Q: The target is L-2-amino-thiazoline-4-carboxylic acid hydrolase from the Terrabacteria group, possibly a single domain of it.

Target sequence: MAIFKFYQIYRSIKEELGEDMVLKLFPEYPTLPDKMSSQEQAKLGKLITDRMDELLDKETISRVRHKHCCNVPKEHIVKIKELKGRCSSIDEILTEYSDFLSPGHVKRHENSLTFSFGWGKCVCGMFRKLENYEPVSETWCECCNGHVIKIFNMICEKNTSSKIIETVACGGKDCIFEVNI

Starting minibinder: KVTADSVRSAVRTLREDYLDFTGMSSSGVDKDYVKEYIRESMKDFIKELTPELKELFEKTLDLLQ

This is the structural model for those sequences.
């Protein structure tokens, strides 16, 4: 888990910002140990994302964190395709997709929606099993935010935007996003 | 310095991520979909593995329940 997630962060920084910025944001990467406890991984993740917050603007942070963000599961891709073939409006698709989600949900507003994973726990493998850790920056959770964007880009067939309302890793009670559609 | 434990841990974590993002138990998901998700997510990471670790990756996927 740790080495793969940190590999993804490392190469996202390298590809978007170059080696000089890797040295500033993630100098530890070449010397990461074979094994890290979940607590050690959480501390390193917080350290990297705090550096990103210090050195980068929000638009750059989003670009970096979204580049290799979590993919959408095939069950959801297949379901979305089925709904698009069967439903006659975006609102019908969103209602049916919300019913498909468990325990998550979608709540539609006029020009936006609220999406929740609904677990009451972080869905990220790094924090999923930790009882106590220092809350991380929202910058860590931009990976999940990019995942949410992937979902609603498929449903809406256009580029959507999303912002984090609340996440468990940042000290909240659930992971909640607002998507503009 | 990627090890056998690194590969096993990455596969296990991505499987758990898949279950969490789908909202399903391991018995409720299509195992081929899970393997496809892991392969796609790790595709560039796999390219950097030794032949021995690539073989371990495939064996690890085959043992997923």
């Amino acid at each position: 888990m740790a080495i793969f997630k940190f590999y993804q962060i490392y190469r996202s920084i390298k590809e978007e910002l170059g080696e000089d910025m890797v040295l500033k944001l993630f100098p530890e990467y070449p010397t990461l140990p074979d094994k890290m406890s979940s607590q050690e991984q959480a501390k390193l993740g917080k350290l990297i994302t705090d550096r990103m917050d210090e050195l980068l603007d929000k638009e750059t942070i989003s670009r970096v964190r979204h580049k290799h963000c979590c993919n959408v599961p095939k069950e959801h891709i297949v379901k979305i395709k089925e709904l698009k073939g069967r439903c006659s409006s975006i609102d019908e698709i969103l209602t049916e997709y919300s019913d498909f989600l468990s325990p998550g949900h979608v709540k539609r507003h006029e020009n936006s929606l609220t999406f929740s994973f609904g677990w009451g726990k972080c869905v990220c493998g790094m924090f999923r099993k930790l009882e106590n850790y220092e809350p991380v920056s929202e910058t860590w959770c931009e990976c999940c935010n990019g995942h949410v964007i992937k979902i609603f880009n498929m449903i809406c067939e256009k580029n959507t935007s999303s912002k984090i309302i609340e996440t468990v890793a940042c000290g909240g009670k659930d992971c909640i996003f607002e998507v503009n559609i | 310095k990627v090890t056998a434990d690194s590969v096993r841990s990455a596969v296990r974590t991505l499987r758990e991520d898949y279950l969490d993002f789908t909202g399903m138990s391991s018995s409720g998901v299509d195992k081929d979909y899970v393997k496809e998700y892991i392969r796609e997510s790790m595709k560039d990471f796999i390219k950097e593995l030794t032949p021995e670790l690539k073989e371990l990756f495939e064996k690890t996927l085959d043992l997923l329940q």

A: All structures here, and all judgments of whether an edit helps, harms or preserves binding, are computed rather than measured.

Q: The first trial changes the binder's E to L at position 16 and L to V at position 19. E16 forms a salt bridge with target R128, and L19 grazes target W119. What happens?

A: Predicted binding is essentially unchanged. L16 only brushes R128 and V19 has no lasting contact, so the salt bridge seems dispensable. Edits carry forward only when the prediction improves, so the starting design remains the reference.

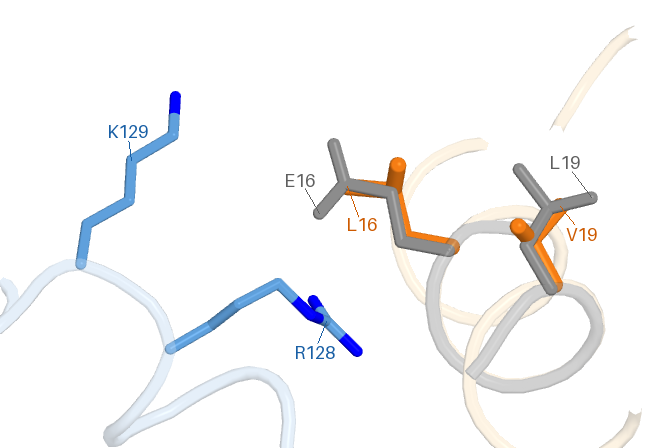
E to L at position 16 and L to V at position 19 near target R128 and K129, with old side chains gray, new ones orange and target residues blue. The close-ups each come from a single predicted structure, whose polar contacts are dashed; the text goes by what most predictions agree on, which may be fewer bonds.

Q: What about M to P at position 24, a loop residue resting against target E75?

A: Predicted binding stays about level. P24 meets target P103 and W119 instead, apparently an even trade.

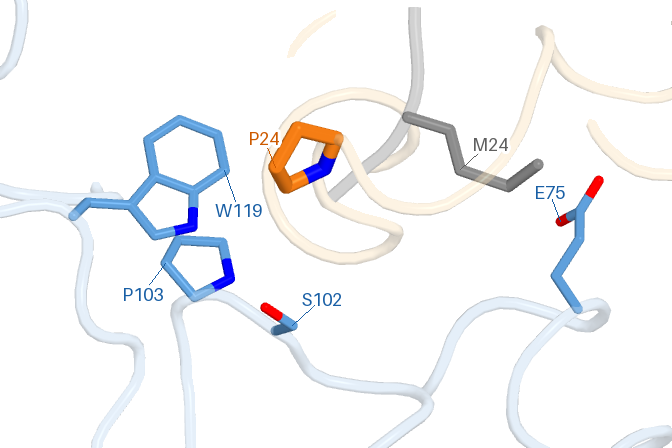
M to P at position 24, with target E75, P103 and W119.

Q: Next come L to I at position 19 and F to L at position 21. L19 grazes target W119, while F21 nestles among target C70, P73, F117, V123 and H147.

A: The pair is predicted to improve binding and enters the reference. L21 keeps C70, P73 and H147, while I19 makes no lasting contact. Leucine may fit this largely nonpolar pocket more comfortably than a ring, though neither edit is isolated.

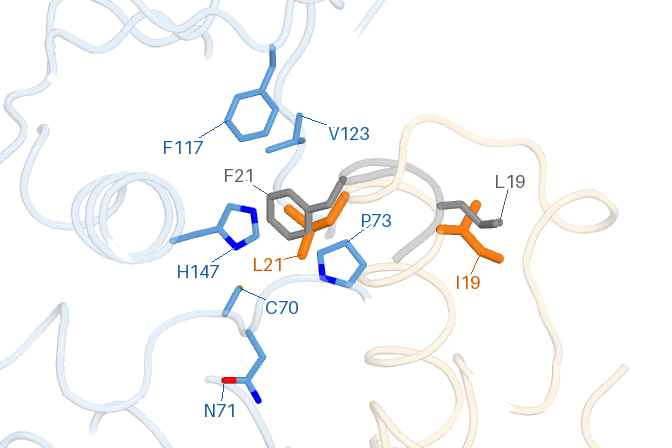
F to L at position 21 and L to I at position 19, with target C70, P73, F117 and H147.

Q: And Y to D at position 37 with D to N at position 44? Y37 touches target N71 and P73 and hydrogen-bonds to the N71 backbone; D44 pairs with target R11.

A: This is expected to be a much weaker binder. It docks differently, with D37 pairing with target R128 and N44 against target F4. Losing the ring and the charge together probably unseats the second helix.

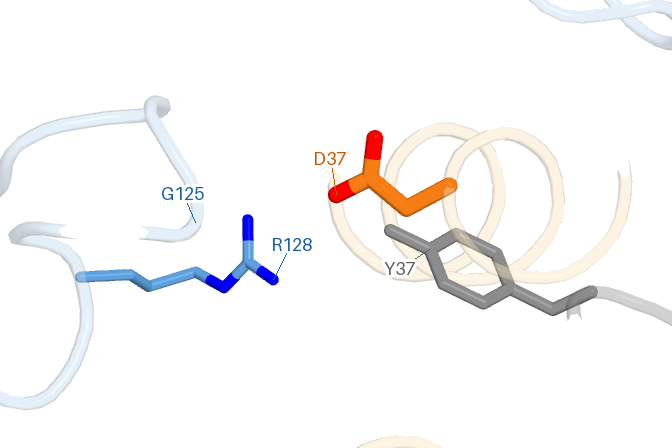
Y to D at position 37, with target G125 and R128 and the reference overlaid on the variant's pose.

Q: Take D to N at position 20 and F to Y at position 45. D20 forms a salt bridge with target R128, and F45 lies against target F4 and Y7.

A: Predicted binding is improved, and both edits carry forward. N20 still touches R128, donates a hydrogen bond to the target V123 backbone, and bonds to target W119 through its own backbone. Y45 adds target M1 and a backbone hydrogen bond to Y7. An amide may suit the nearby backbone better than a charge, but either edit could be responsible.

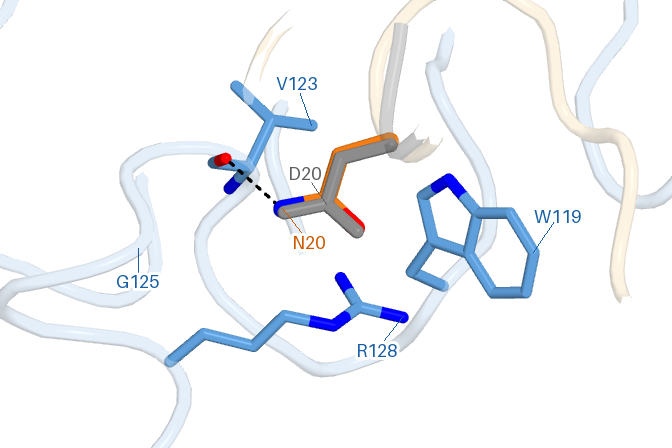
D to N at position 20, with target W119, V123 and R128.

Q: What of T to R at position 22 and D to G at position 30? T22 touches target P73, and their backbones bond to target H76 and E75, respectively.

A: Predicted binding hardly moves. R22 keeps its predecessor's contacts and reaches E75, while G30 loses touch. A bond made through the backbone can plausibly survive a new side chain, as at position 22.

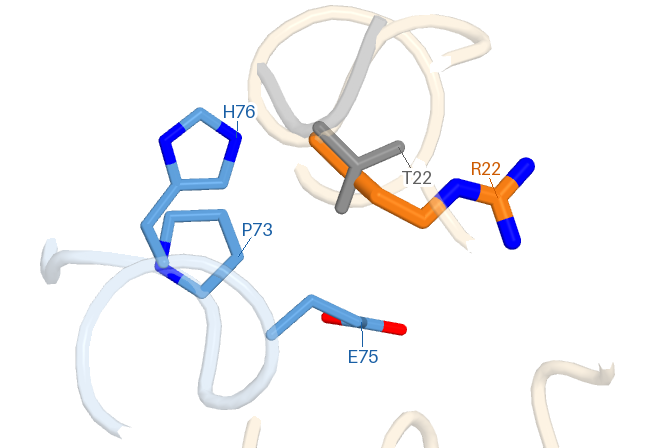
T to R at position 22, with target P73, E75 and H76.

Q: Now Y to R at position 18 and D to R at position 30. Y18 covers target P73 and E75, hydrogen-bonding to E75 and the K74 backbone. The D30 backbone also bonds to E75.

A: These edits are expected to reduce affinity. R30 keeps its backbone bond. R18 touches P73 and forms a salt bridge with E75, but loses the K74 bond, suggesting that charge cannot replace the tyrosine's fit.

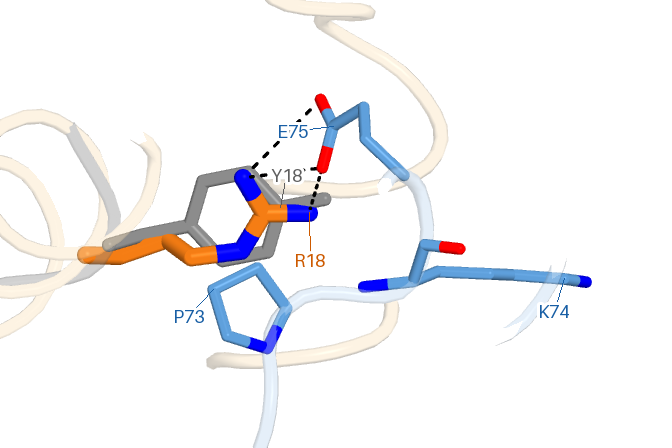
Y to R at position 18, with target P73, K74 and E75.

Q: How about K to S at position 1 and Y to L at position 37? K1 skims target D34; Y37 contacts target N71 and bonds to its backbone.

A: Predicted binding is sharply reduced. S1 still skims D34. L37 touches N71 but has no hydroxyl for the hydrogen bond, and binder S41 loses its bond to N71 too. The tyrosine is the likelier loss.

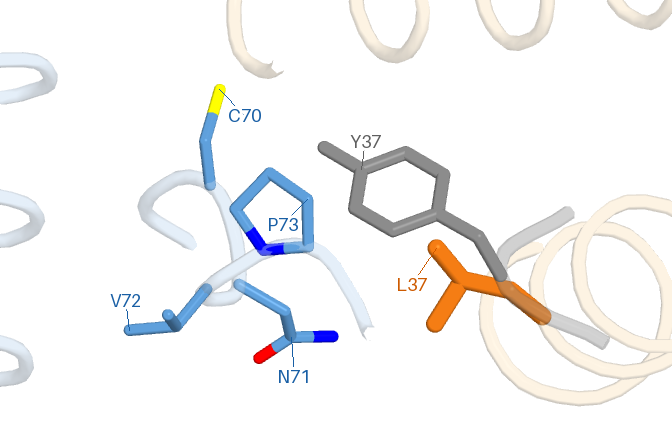
Y to L at position 37, with target N71, V72 and P73.

Q: The next edits are D to R at position 17 and E to R at position 36. The old residues form salt bridges with target K5 and K74, respectively.

A: The pair is predicted to impair binding severely. No reliable arrangement emerges, so new contacts cannot be assigned. Positive charges facing the target's lysines would plausibly be repelled.

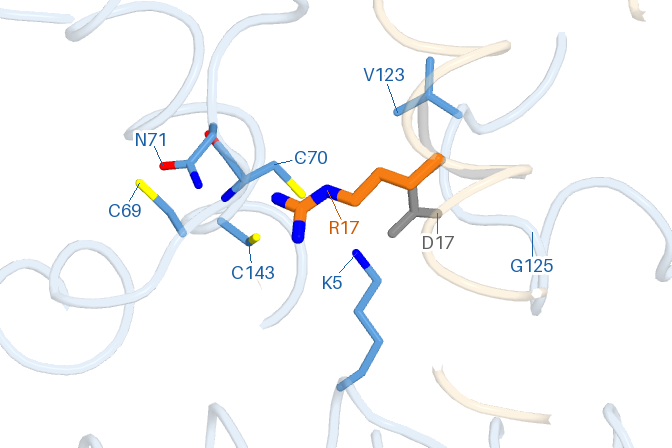
D to R at position 17, with the variant overlaid on the reference's pose near target K5, N71 and G125.

Q: What follows from L to T at position 21 and D to E at position 44? L21 fills the target pocket of C70, P73, F117, V123 and H147; D44 pairs with target R11.

A: The variant is expected to be a weaker binder. T21 loses C70 and P73, and E44 touches R11 without the salt bridge. An underfilled pocket or a misplaced charge could explain it.

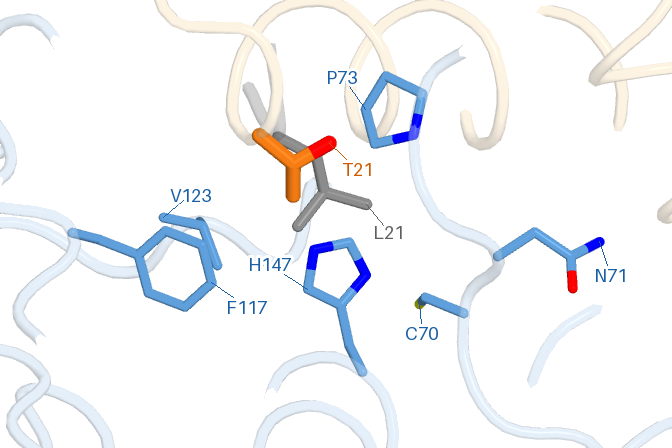
L to T at position 21, with target C70, P73, F117 and V123.

Q: And L to I at position 14, which sits against target F4?

A: This edit is expected to enhance affinity and joins the reference. I14 also touches F4. Elsewhere, binder Y37 regains target P73, while binder N20 and S41 lose hydrogen bonds. The branched shape may fit better, but the contacts do not clearly explain the gain.

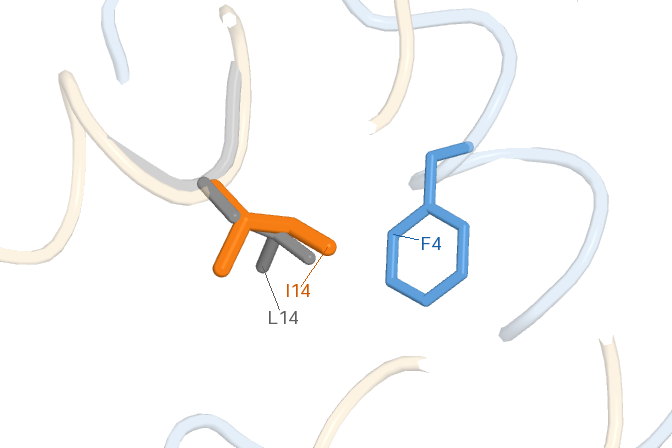
L to I at position 14, with target F4.

Q: What about E to W at position 36, the salt-bridge partner of target K74?

A: Predicted binding is reduced. W36 lies against target K74 and I77, while binder Y18 and T22 lose hydrogen bonds nearby. Added bulk apparently cannot replace the charge pairing.

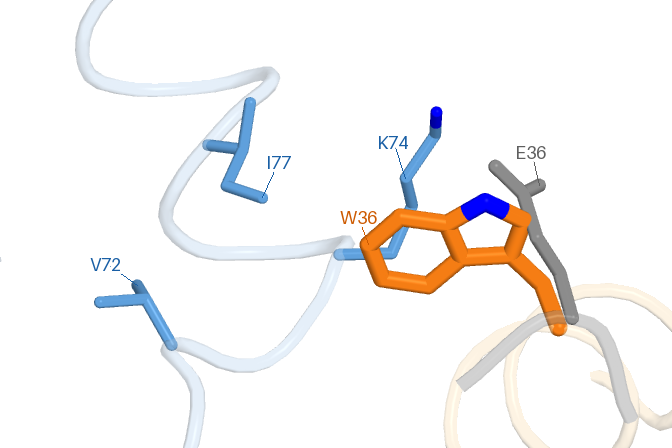
E to W at position 36, with target K74 and I77.

Q: Consider S to T at position 6 and N to V at position 20. S6 hydrogen-bonds to target D34; N20 touches target V123 and R128 and bonds to the V123 backbone.

A: Predicted binding is roughly preserved. T6 only brushes D34, while V20 lies against target W119, V123 and R128. Nonpolar contact may offset the lost hydrogen bonds.

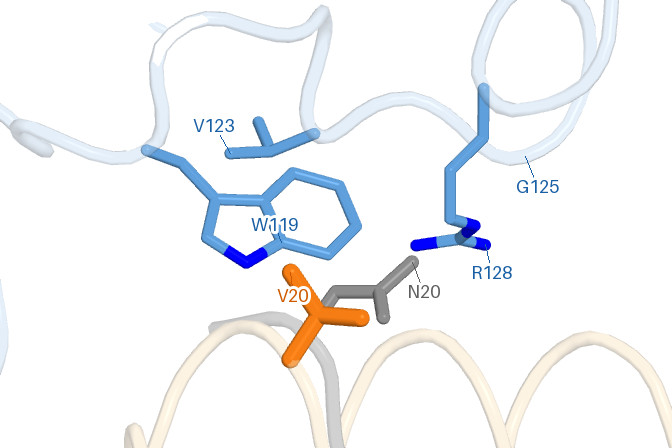
N to V at position 20, with target W119, V123 and R128.

Q: Then I to S at position 14 and E to L at position 16? I14 contacts target F4, and E16 now pairs with target K129.

A: They are predicted to impair binding. S14 scarcely reaches F4, and L16 has no lasting contact. Since L16 was tolerated earlier, the small, polar serine is the likelier cause.

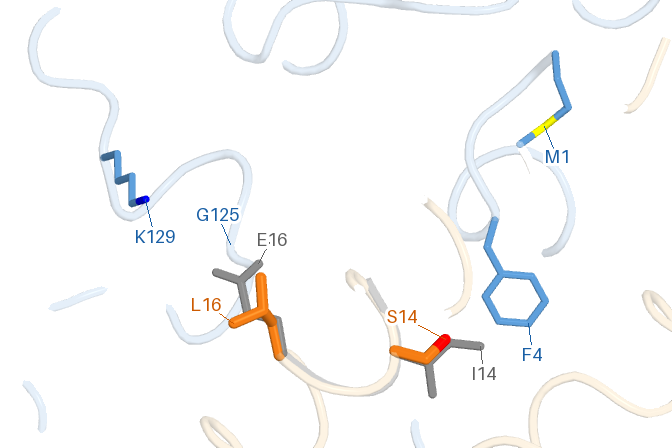
I to S at position 14 and E to L at position 16, with target F4 and K129.

Q: What about G to S at position 23, a loop residue just grazing target W119?

A: The edit is expected to reduce affinity. S23 contacts W119 more fully, but binder Y33 loses target V78. The contacts explain little; the loop may need glycine's flexibility.

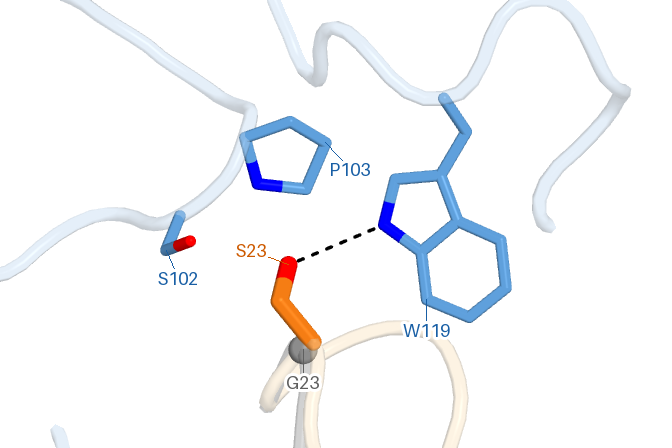
G to S at position 23, with target S102, P103 and W119.

Q: Next are Y to L at position 18 and E to I at position 40. Y18 engages target P73, K74 and E75, while E40 skims target N71.

A: This is expected to be a far weaker binder. I40 still skims N71, but L18 keeps only P73, and binder L21 loses much of its pocket. The tyrosine's ring and hydrogen bonds probably steady this whole region.

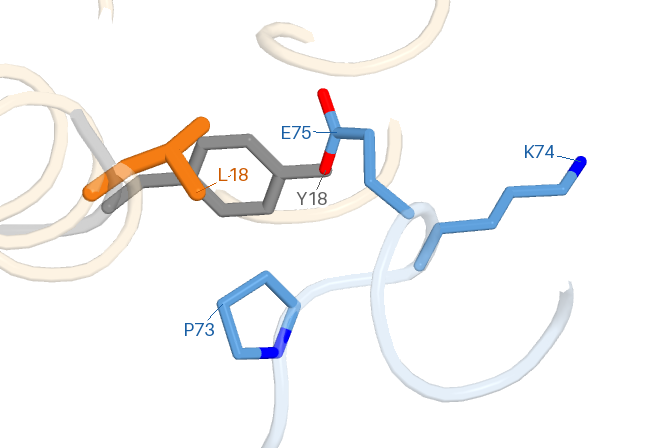
Y to L at position 18, with target P73, K74 and E75.

Q: And N to F at position 20 with L to N at position 21? N20 sits against target V123 and R128, beside L21 in its pocket.

A: Predicted binding is greatly reduced. F20 spreads over target W119, K121, V123 and R128, but N21 makes only a backbone bond to target H76. Leaving the pocket without a nonpolar occupant probably outweighs the added surface contact.

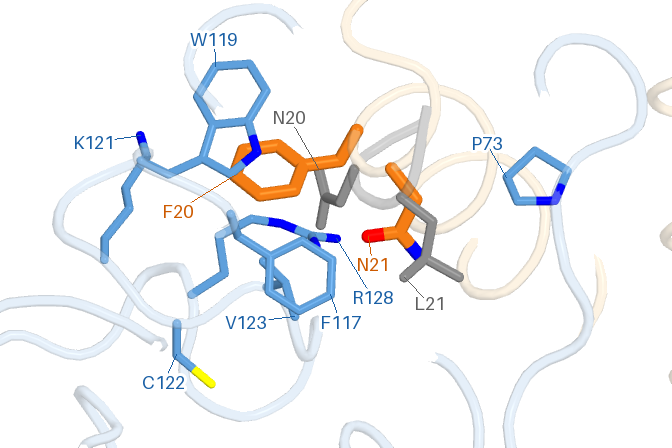
L to N at position 21 and N to F at position 20, with target P73, F117, W119 and V123.

Q: What happens with I to F at position 14 and N to E at position 20? I14 touches target F4, and N20 bonds to the target V123 backbone.

A: Together they are expected to reduce affinity markedly. F14 still touches F4, E20 keeps only target R128, and binder L21 loses target C70 and V123. The ring may be too bulky, or glutamate poorly suited to the nearby backbone.

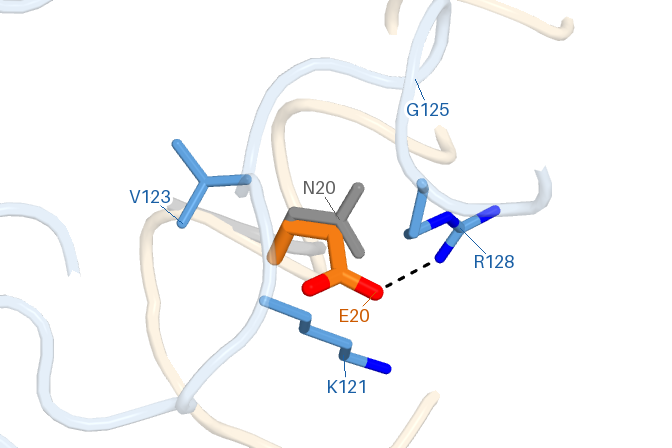
N to E at position 20, with target V123, G125 and R128.

Q: Which design is best overall?

A: The reference carrying I14, I19, N20, L21 and Y45. It has a confidently modelled interface and is expected to be a much stronger binder than the start.

Final sequence: KVTADSVRSAVRTIREDYINLTGMSSSGVDKDYVKEYIRESMKDYIKELTPELKELFEKTLDLLQ

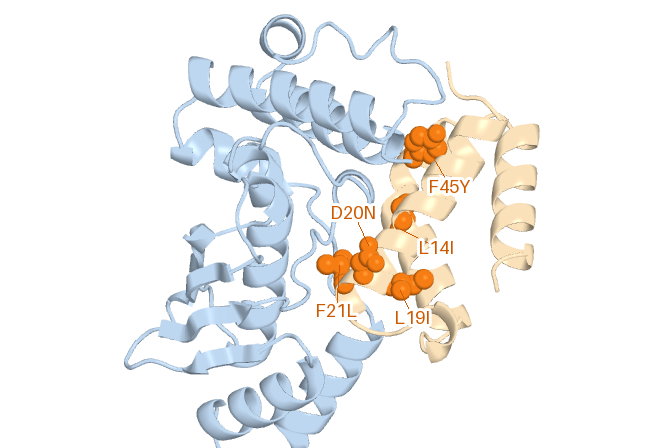
The final complex, with the target pale blue, the binder pale orange and side chains that differ from the start as orange spheres.

Q: What does this target want from a binder?

A: On the first helix, the predictions favor a medium nonpolar side chain at position 14 against target F4, preferably isoleucine, and leucine at 21 in the pocket around target P73, F117 and H147. Position 20 suits asparagine, with valine apparently tolerated.

They also favor tyrosines at 18 and 37, combining ring contact with hydrogen bonds to the target backbone at K74 and N71, and an aromatic residue at 45 against target F4 and Y7. Acidic residues at 17, 36 and 44 complement target K5, K74 and R11, and glycine suits position 23. Positions 16, 22 and 24 look more forgiving.

Although many edits come in pairs, the predictions argue against replacing Y18 or Y37, putting small polar residues at 14 or 21, and facing the target's lysines with positive charge.